# An antibody Fv against Halogranum YjbR

Let us begin with a phenylalanine. It sat in a loop of our target, the YjbR protein from Halogranum, where several heavy-chain side chains of the starting antibody Fv gathered around it. Next to it ran a strand bearing a glutamine and two threonines, with arginines nearby.

Target sequence: MQYFTDASAGLREAFEREVLSWPDVSVQTTFGCPSYRVADARFAVLSDQGVSLTCLPDDERRSLAATHQLRPFVADGRAVASWTTVSVTPETVDSLLPAVRQGYEAARSV

Starting design: VH: QVQLQESGPGLVKPSQTLSLTCSFSGFSLSTFFQEAGWIRQPSGKGLEWLAHIITKRNTFYNPSLKSRLTISKDTSKNQVSLKITSVTAADTAVYFCARKDFEIDVIDDWGQGTLVTVSS VL: DIQMTQSTSSLSASVGDRVTITCRASQDYKYDVSWYQQKPGKAVKLLIYYNSKLQSGVPSRFSGSGSGTDYTLTISSLQQEDFATYFCLQEVRNPPTFGQGTKLEIK

Backbone model:
């Protein structure tokens, strides 16, 4: 079982088109999924579950909850409690980019 | 101090199944984010990634070898195991286990390797 | 699959030399490349990760750089203990792939 498959390749392409243009963003692999860091801090992970925000401040998380359904990232029946996951498609991921930017800015300031 | 120790059969006959075990000490595989895997090196050649395991159900295999490989994790024994079916002389190599730290997402600790020879 | 190519398989150098080892990716991307040192009979050792970050306990004479398709490991002043084989690795695109290795030998 893999958490990122070819089903999410389009999401990756759409997400990276904006996010890789941001200063000092680098790409890694977490749980076999594309993950994104600024400096040494992870701020996002892509999977078949959607976009997981790994460094989103609590006030931004509450704001995001007003417009999106938030879920934990689940691996082998366990939730990664600090990760906020939103299910999006390549066509809808743009609605999430402001929240992704907030997580990036938080990670960048660490 | 984290240490990884490979254990293997030394010699395996063609067409048989090669079984390898990696024992961890100084750290627990029950830690949720602990990833481990296997890499091999044929004599005088480069390194070839074989498989990684994250959870019991989350496994990754080299596509060129996928049908022959099975990786498993036994957290109660603090071990990761690899099986390679239907071996040939091409499977003769030094086999390394390694771990990948969740926080930095890189392979950072390796065992010393164990030689497996496939010969009649 | 992404191929990582270390075009030099063997390199001769003397203690005190500046040595550069290169690794080229088969496709342009924002890789985080790691560099490893291998000595016979020893566990493989991580030197550099995230292209340029030095692993704890690794001497500062080691450094890394690169972007796009081209990545380098540099040893600024070679020491006796640095004679080994050096590998690059990408694991940003599945499957993870290693360079073929560059063996650094005493001149």
């Amino acid at each position: 079982m893999q958490y990122f498959t070819d089903a999410s390749a389009g999401l990756r392409e759409a997400f990276e088109r904006e996010v890789l243009s941001w200063p000092d963003v680098s790409v890694q692999t977490t749980f076999g999924c594309p993950s994104y860091r600024v400096a040494d801090a992870r701020f996002a992970v892509l999977s078949d579950q959607g976009v997981s925000l790994t460094c989103l401040p609590d006030d931004e998380r509450r704001s995001l909850a007003a417009t999106h359904q938030l879920r934990p990232f689940v691996a082998d029946g366990r939730a990664v409690a600090s990760w906020t996951t939103v299910s999006v498609t390549p066509e809808t991921v743009d609605s999430l980019l402001p929240a992704v930017r907030q997580g990036y800015e938080a990670a960048r300031s660490v | 101090q984290v240490q990884l120790q490979e254990s293997g059969p030394g010699l395996v006959k063609p067409s048989q199944t090669l079984s390898l075990t990696c024992s961890f000490s100084g750290f627990s595989l029950s830690t949720f984010f602990q990833e481990a895997g296997w890499i091999r090196q044929p004599s005088g050649k480069g390194l070839e990634w074989l498989a990684h395991i994250i959870t019991k159900r989350n496994t990754f295999y080299n596509p060129s070898l996928k049908s022959r490989l099975t990786i498993s994790k036994d957290t109660s024994k603090n071990q990761v195991s690899l099986k390679i079916t239907s071996v040939t002389a091409a499977d003769t190599a030094v086999y390394f286990c390694a771990r990948k730290d969740f926080e930095i997402d890189v392979i950072d600790d390796w065992g010393q390797g164990t030689l497996v020879t496939v010969s009649s | 699959d992404i191929q990582m190519t270390q075009s030099t398989s063997s390199l001769s150098a003397s203690v005190g030399d500046r040595v550069t080892i290169t690794c080229r990716a088969s496709q342009d991307y924002k890789y985080d490349v790691s560099w490893y040192q291998q000595k016979p009979g020893k566990a493989v050792k991580l030197l550099i990760y995230y292209n340029s970050k030095l692993q704890s306990g690794v001497p500062s004479r080691f450094s890394g750089s690169g972007s796009g398709t081209d990545y380098t490991l540099t040893i600024s002043s070679l020491q006796q203990e640095d004679f080994a084989t050096y590998f690059c690795l990408q694991e940003v695109r599945n499957p993870p792939t290693f360079g073929q290795g560059t063996k650094l030998e005493i001149k």

The structures and binding outcomes you will meet here were all computed, and none was measured. Numbering runs sequentially along each chain, without an antibody numbering scheme. I label every antibody residue heavy-chain or light-chain; unlabelled residues are the target's.

## The heavy chain along the threonine strand

The first candidate combined heavy-chain T59V and K100P, and predicted affinity was far lower than at the start. Heavy-chain Thr59 had only grazed Met1 and Gln2, whereas heavy-chain Lys100 had hydrogen-bonded to the Thr29 backbone. Proline cannot donate that bond and may have distorted CDR-H3, but the variant could not be placed reliably, and the two replacements cannot be separated.

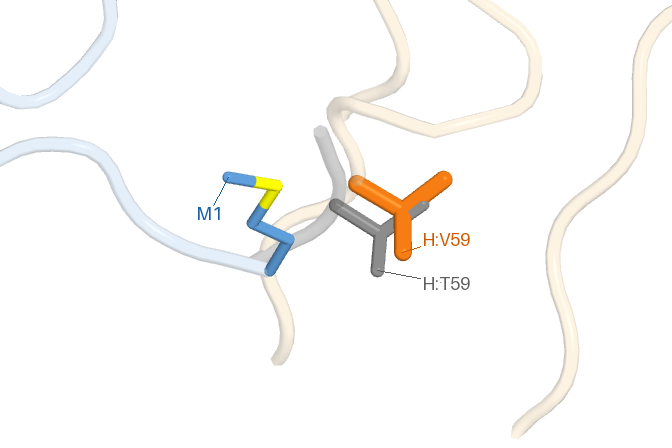
Heavy-chain T59V near Met1, with the variant laid onto the earlier pose; in close-ups, old side chains are gray, new ones orange and target residues blue. Here and below, any dashes link polar atoms that lie close in one sampled model; the text follows the consensus of the predictions, so the two can differ.

Heavy-chain D105S brought a large predicted gain and became the best design so far. The aspartate had lain against Gln28, Thr29 and Thr30, hydrogen-bonding to Thr30 and forming salt bridges with Arg37 and Arg42. Serine stayed against Gln28 and hydrogen-bonded to Thr30 and Arg42. Why would giving up salt bridges help? Perhaps a small hydroxyl satisfied these partners without the cost of stripping water from a carboxylate.

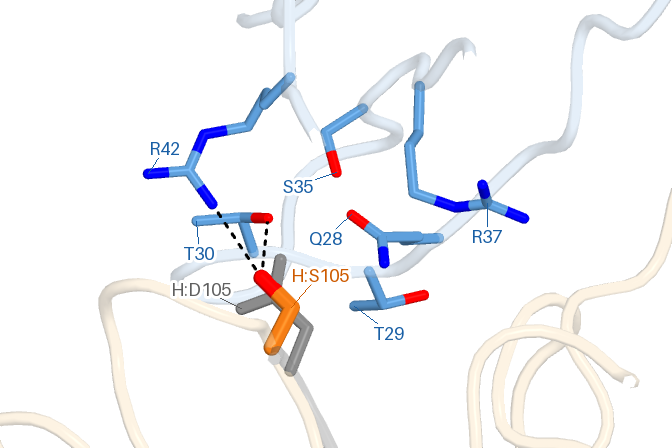
Heavy-chain D105S with Gln28, Thr30, Arg37 and Arg42.

Next came heavy-chain F33Y with the reversal S105D, a candidate predicted to bind far more weakly. Tyrosine touched Phe31 and Val80 just as phenylalanine had. The aspartate recovered its salt bridges, while light-chain Asp32 lost its own to Arg37. That fitted a preference for serine, although the tyrosine may have contributed. Serine stayed.

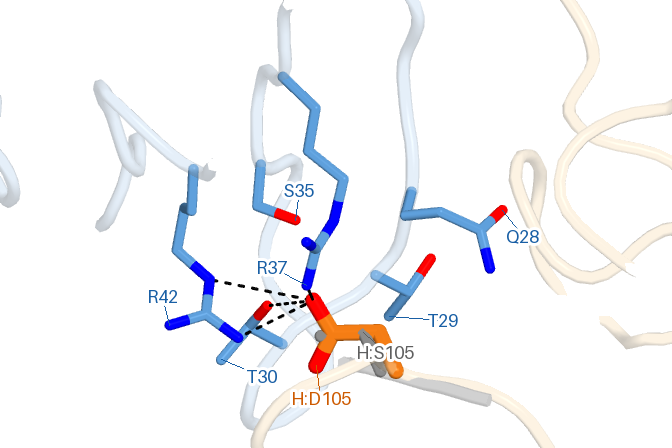
Heavy-chain S105D with Gln28, Thr30, Arg37 and Arg42.

## The CDR1 loops and the light-chain flank

Light-chain D32A left predicted affinity about the same and was not kept. Hydrogen bonds to Ser26 and Gln28 and the Arg37 salt bridge gave way to a backbone pairing with Val27. Those side-chain bonds apparently offered little net benefit.

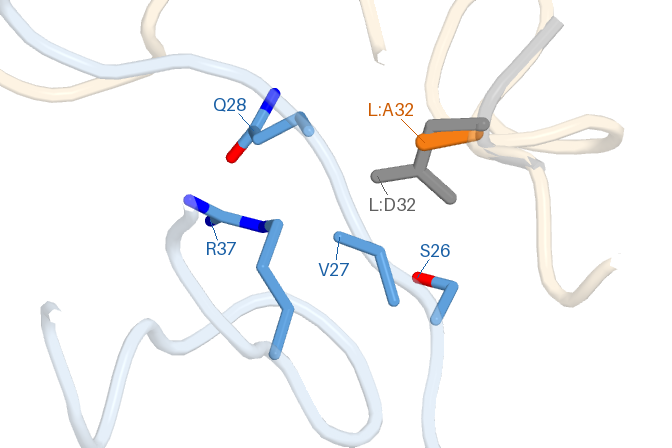
Light-chain D32A with Ser26, Val27, Gln28 and Arg37.

With heavy-chain T31S and F32I, predicted affinity was higher, and both were carried forward. Neither threonine nor serine made a lasting target contact. The phenylalanine had rested on Arg78 and Val80, while isoleucine reached only Arg78, and heavy-chain Phe33 also left Val80. The contacts did not explain this gain.

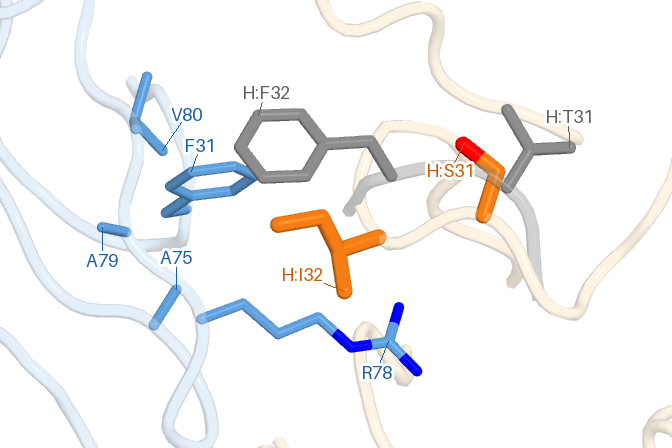
Heavy-chain F32I and T31S near Phe31, Arg78 and Val80.

Pairing heavy-chain I32L with light-chain K30S gave a large predicted loss. Leucine still met Arg78, but heavy-chain Ser30 lost its backbone hydrogen bond to that residue. The new serine preserved the lysine's backbone pairing with Val27 but not its packing against Leu20. Either replacement could have been responsible.

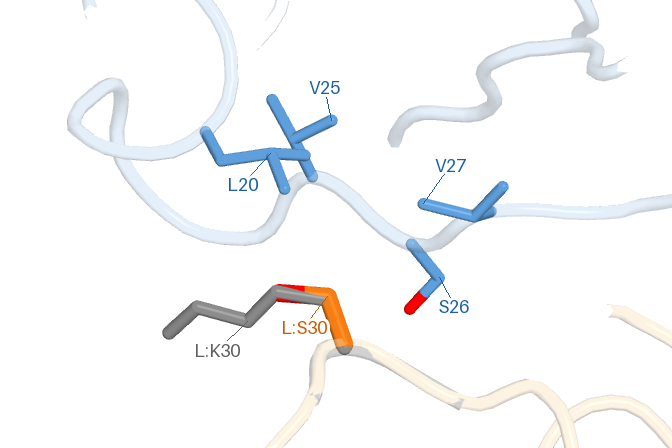
Light-chain K30S with Leu20 and Val27.

Light-chain Y29W was predicted to bind much more weakly. Tyrosine had hydrogen-bonded to Arg12 and Glu16 and nestled against Glu16, Leu20 and Val27. Tryptophan only brushed this patch, perhaps because its larger ring, lacking a hydroxyl, fitted poorly.

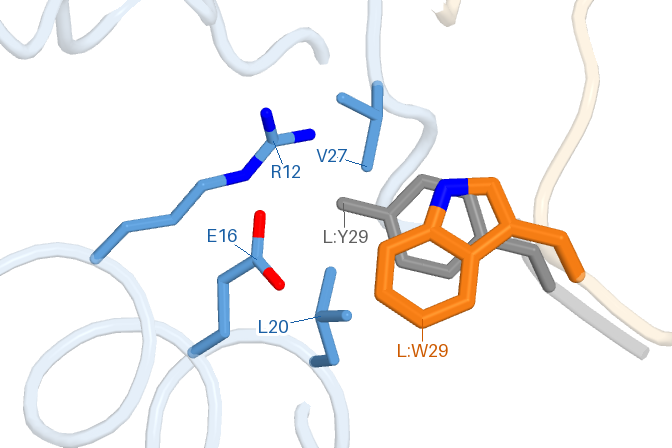
Light-chain Y29W with Arg12, Glu16, Leu20 and Val27.

For light-chain R93Q, predicted affinity was lower. The arginine had sat near Arg12, so you might have expected relief from charge repulsion. Glutamine, however, found no stable partner. Nearby Glu16 may have favored the positive charge, but the contacts left the cause open.

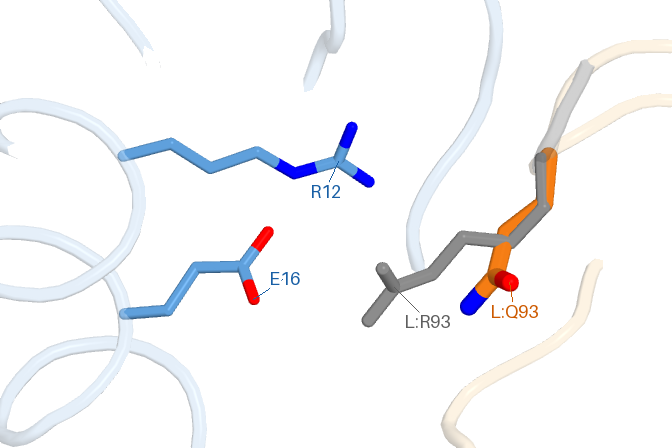
Light-chain R93Q near Arg12 and Glu16.

Light-chain Y50D produced a large predicted loss. The tyrosine had lain against Arg37, and the aspartate variant yielded no trustworthy arrangement. Possibly a short carboxylate could not replace the ring's broad surface, especially with Asp40 nearby. The best design so far still had only the serine at heavy-chain 105 and the CDR-H1 pair as changes.

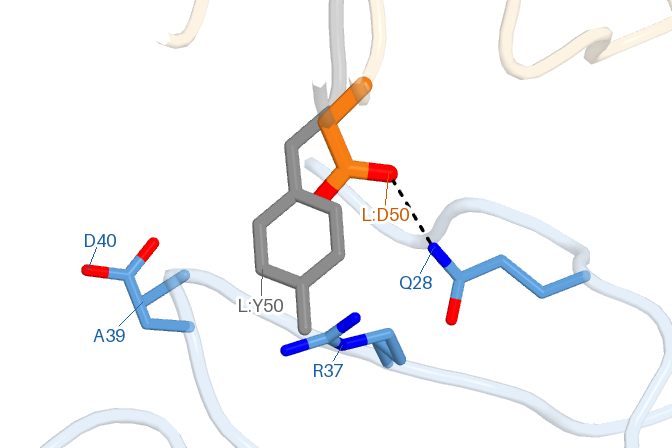
Light-chain Y50D with Gln28, Arg37 and Asp40.

## The CDR3 loops and the charged surface

The candidate with heavy-chain E103D and S105E was predicted to bind far more weakly. At heavy-chain 103, either acid scarcely reached Arg42. At heavy-chain 105, glutamate hydrogen-bonded to Thr30 and Ser35 and formed salt bridges with Arg37 and Arg42, while heavy-chain Ile104 and light-chain Asp32 lost hydrogen bonds to Gln28. As with aspartate, an acid here may have cost its neighbors more than it supplied, though glutamate was not tested alone.

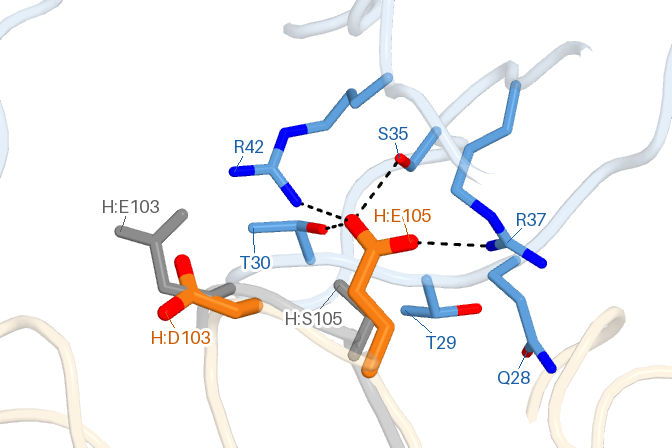
Heavy-chain S105E and E103D with Gln28, Thr30, Ser35, Arg37 and Arg42.

Light-chain P95R gave a predicted gain and became the best design so far. Neither residue held a contact with the target, so the effect was presumably indirect, perhaps through loop shape or the pairing of the chains. Heavy-chain Phe33 regained Val80, heavy-chain Glu35 settled against Phe31, and the heavy-chain Glu103 backbone bonded to Arg42. Meanwhile, light-chain Tyr29 let go of Arg12 and Glu16.

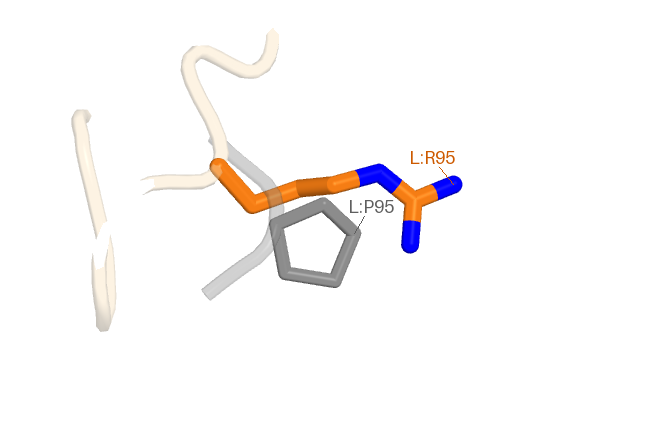
Light-chain P95R, with no target residue close enough to be drawn.

Predicted affinity was lower with heavy-chain E103R. The backbone hydrogen bond to Arg42 disappeared, and light-chain Tyr31 lost Arg12, Val27 and Gln28, although light-chain Tyr29 re-engaged. Repulsion between the new arginine and Arg42 was one plausible cause.

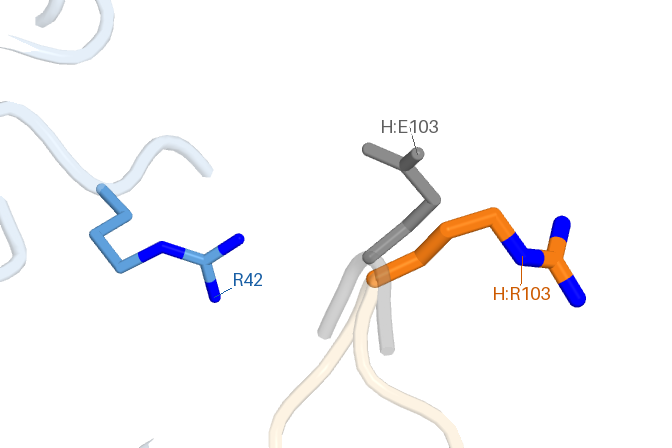
Heavy-chain E103R near Arg42.

Heavy-chain R57G and D101G together caused a large predicted loss. The arginine had paired backbones with Met1 and formed a salt bridge with Asp76; glycine did neither. Heavy-chain 101 had no persistent contact either way, yet heavy-chain Phe102 and Glu103 lost their backbone bonds to Arg42. The glycines may have loosened both loops, and neither was kept.

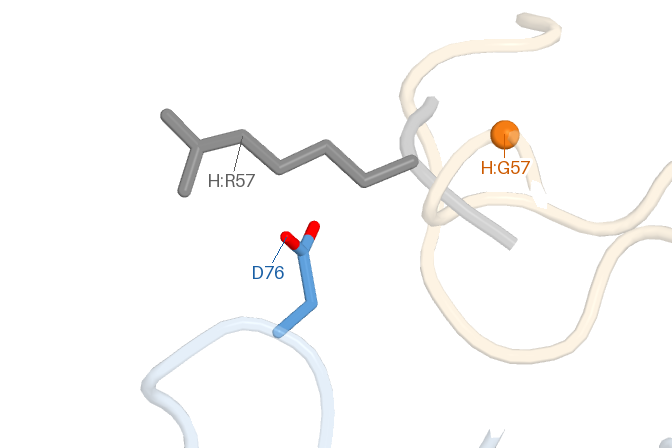
Heavy-chain R57G near Asp76.

## The Phe31 loop and Gln28

Heavy-chain F60Y with light-chain N94Q made no appreciable difference to predicted affinity. Tyrosine kept the ring against Gln2 and Gly32 and added a hydrogen bond to the Phe31 backbone. Glutamine reproduced the asparagine's packing and hydrogen bond at Gly32. These conservative replacements were tolerated but not adopted.

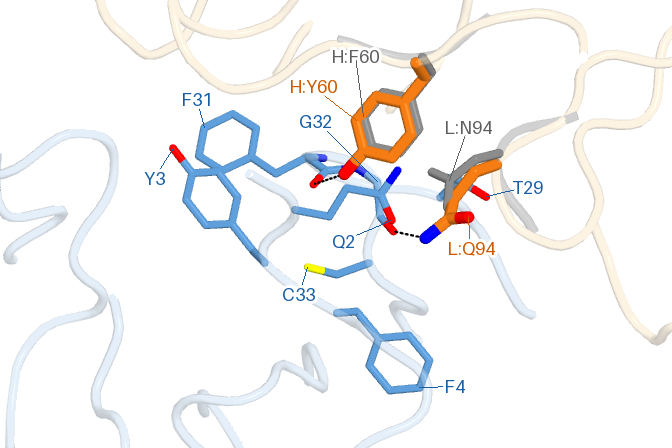
Light-chain N94Q and heavy-chain F60Y with Gln2, Phe31 and Gly32.

A predicted loss followed heavy-chain F102P with light-chain Y50T. The phenylalanine had packed against Thr30, Phe31 and Trp83, its backbone bonding to Arg42; proline engaged only Phe31. The tyrosine had covered Arg37 and Asp40, whereas threonine merely skimmed Gln28 and Arg37. Lost aromatic surface probably mattered, though we cannot say at which position.

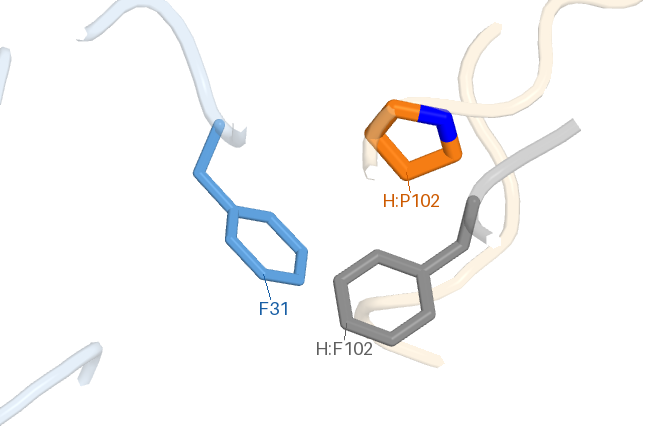
Heavy-chain F102P near Phe31, with the old binder laid onto the new pose.

Light-chain Y50H and N51E left predicted affinity essentially unchanged, so neither was retained. Histidine kept a ring against Arg37 and Asp40 and hydrogen-bonded to Gln28 and Asp40. Where asparagine had hardly touched the target, glutamate bonded to Ser26 and formed a salt bridge with Arg37. Losses at heavy-chain Glu103 and light-chain Tyr31 may have offset these additions.

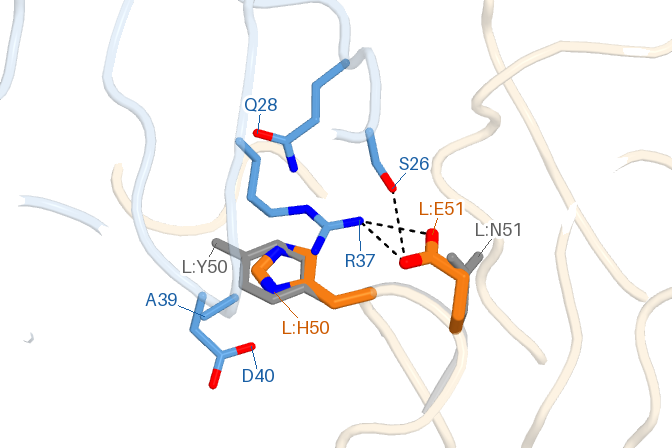
Light-chain Y50H and N51E with Ser26, Gln28, Arg37 and Asp40.

Heavy-chain I104L was predicted to bind about as tightly as the best design so far, and was set aside. Both residues bonded to Gln28 through their backbone, which probably made side-chain branching unimportant.

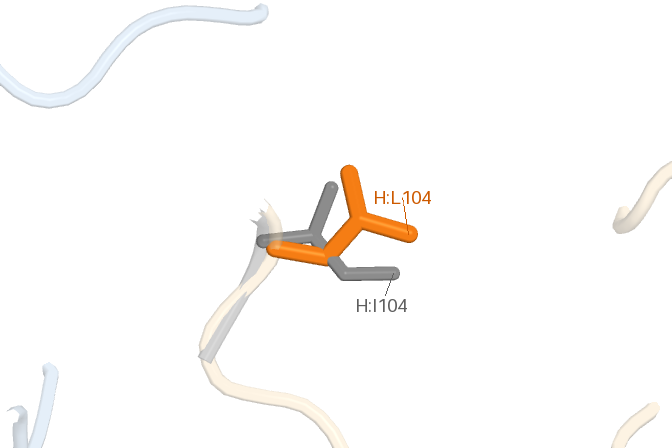
Heavy-chain I104L, with no target residue close enough to be drawn.

## The interface as a whole

The overall best design carried heavy-chain T31S, F32I and D105S and light-chain P95R. It was predicted to bind far more tightly than the start, with a confidently modelled interface.

Final design: VH: QVQLQESGPGLVKPSQTLSLTCSFSGFSLSSIFQEAGWIRQPSGKGLEWLAHIITKRNTFYNPSLKSRLTISKDTSKNQVSLKITSVTAADTAVYFCARKDFEISVIDDWGQGTLVTVSS VL: DIQMTQSTSSLSASVGDRVTITCRASQDYKYDVSWYQQKPGKAVKLLIYYNSKLQSGVPSRFSGSGSGTDYTLTISSLQQEDFATYFCLQEVRNRPTFGQGTKLEIK

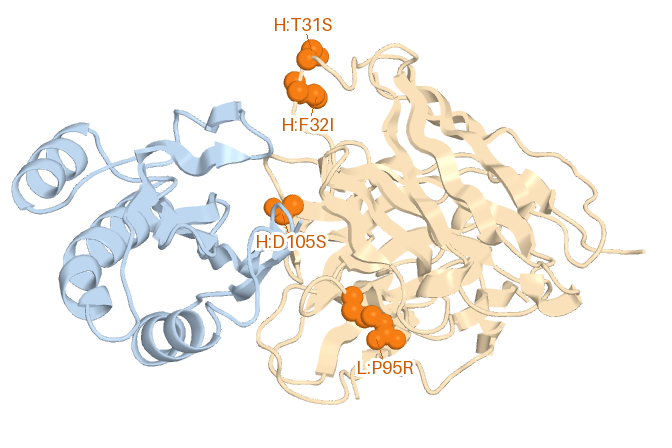
The final complex, with the target pale blue, the binder pale orange and side chains that differ from the start as orange spheres.

So what did this target want? The predictions favored a largely hydrophobic cradle for Phe31, built from heavy-chain Phe33, Ile54 and Phe102, with heavy-chain Glu35 bonding to its backbone. Along the strand, they favored a small, neutral hydroxyl at heavy-chain 105, supported by heavy-chain Lys100 at Thr29 and by backbone bonds to Gln28 and Arg42.

At the edges, they favored a ring at light-chain 50 against Arg37 and Asp40, tyrosine over tryptophan at light-chain 29, and arginine at light-chain 93 and 95. Heavy-chain Arg57 at Asp76 and the heavy-chain Ser31 and Ile32 pair also belonged to the favored design, though none was tested alone.

The predictions argued against acids at heavy-chain 105, arginine at heavy-chain 103 and aspartate at light-chain 50. Candidates that put proline or glycine into CDR-H3 also fared worse, always alongside another replacement. Above all, an added salt bridge was no guarantee of tighter predicted binding, even beside the target's arginines.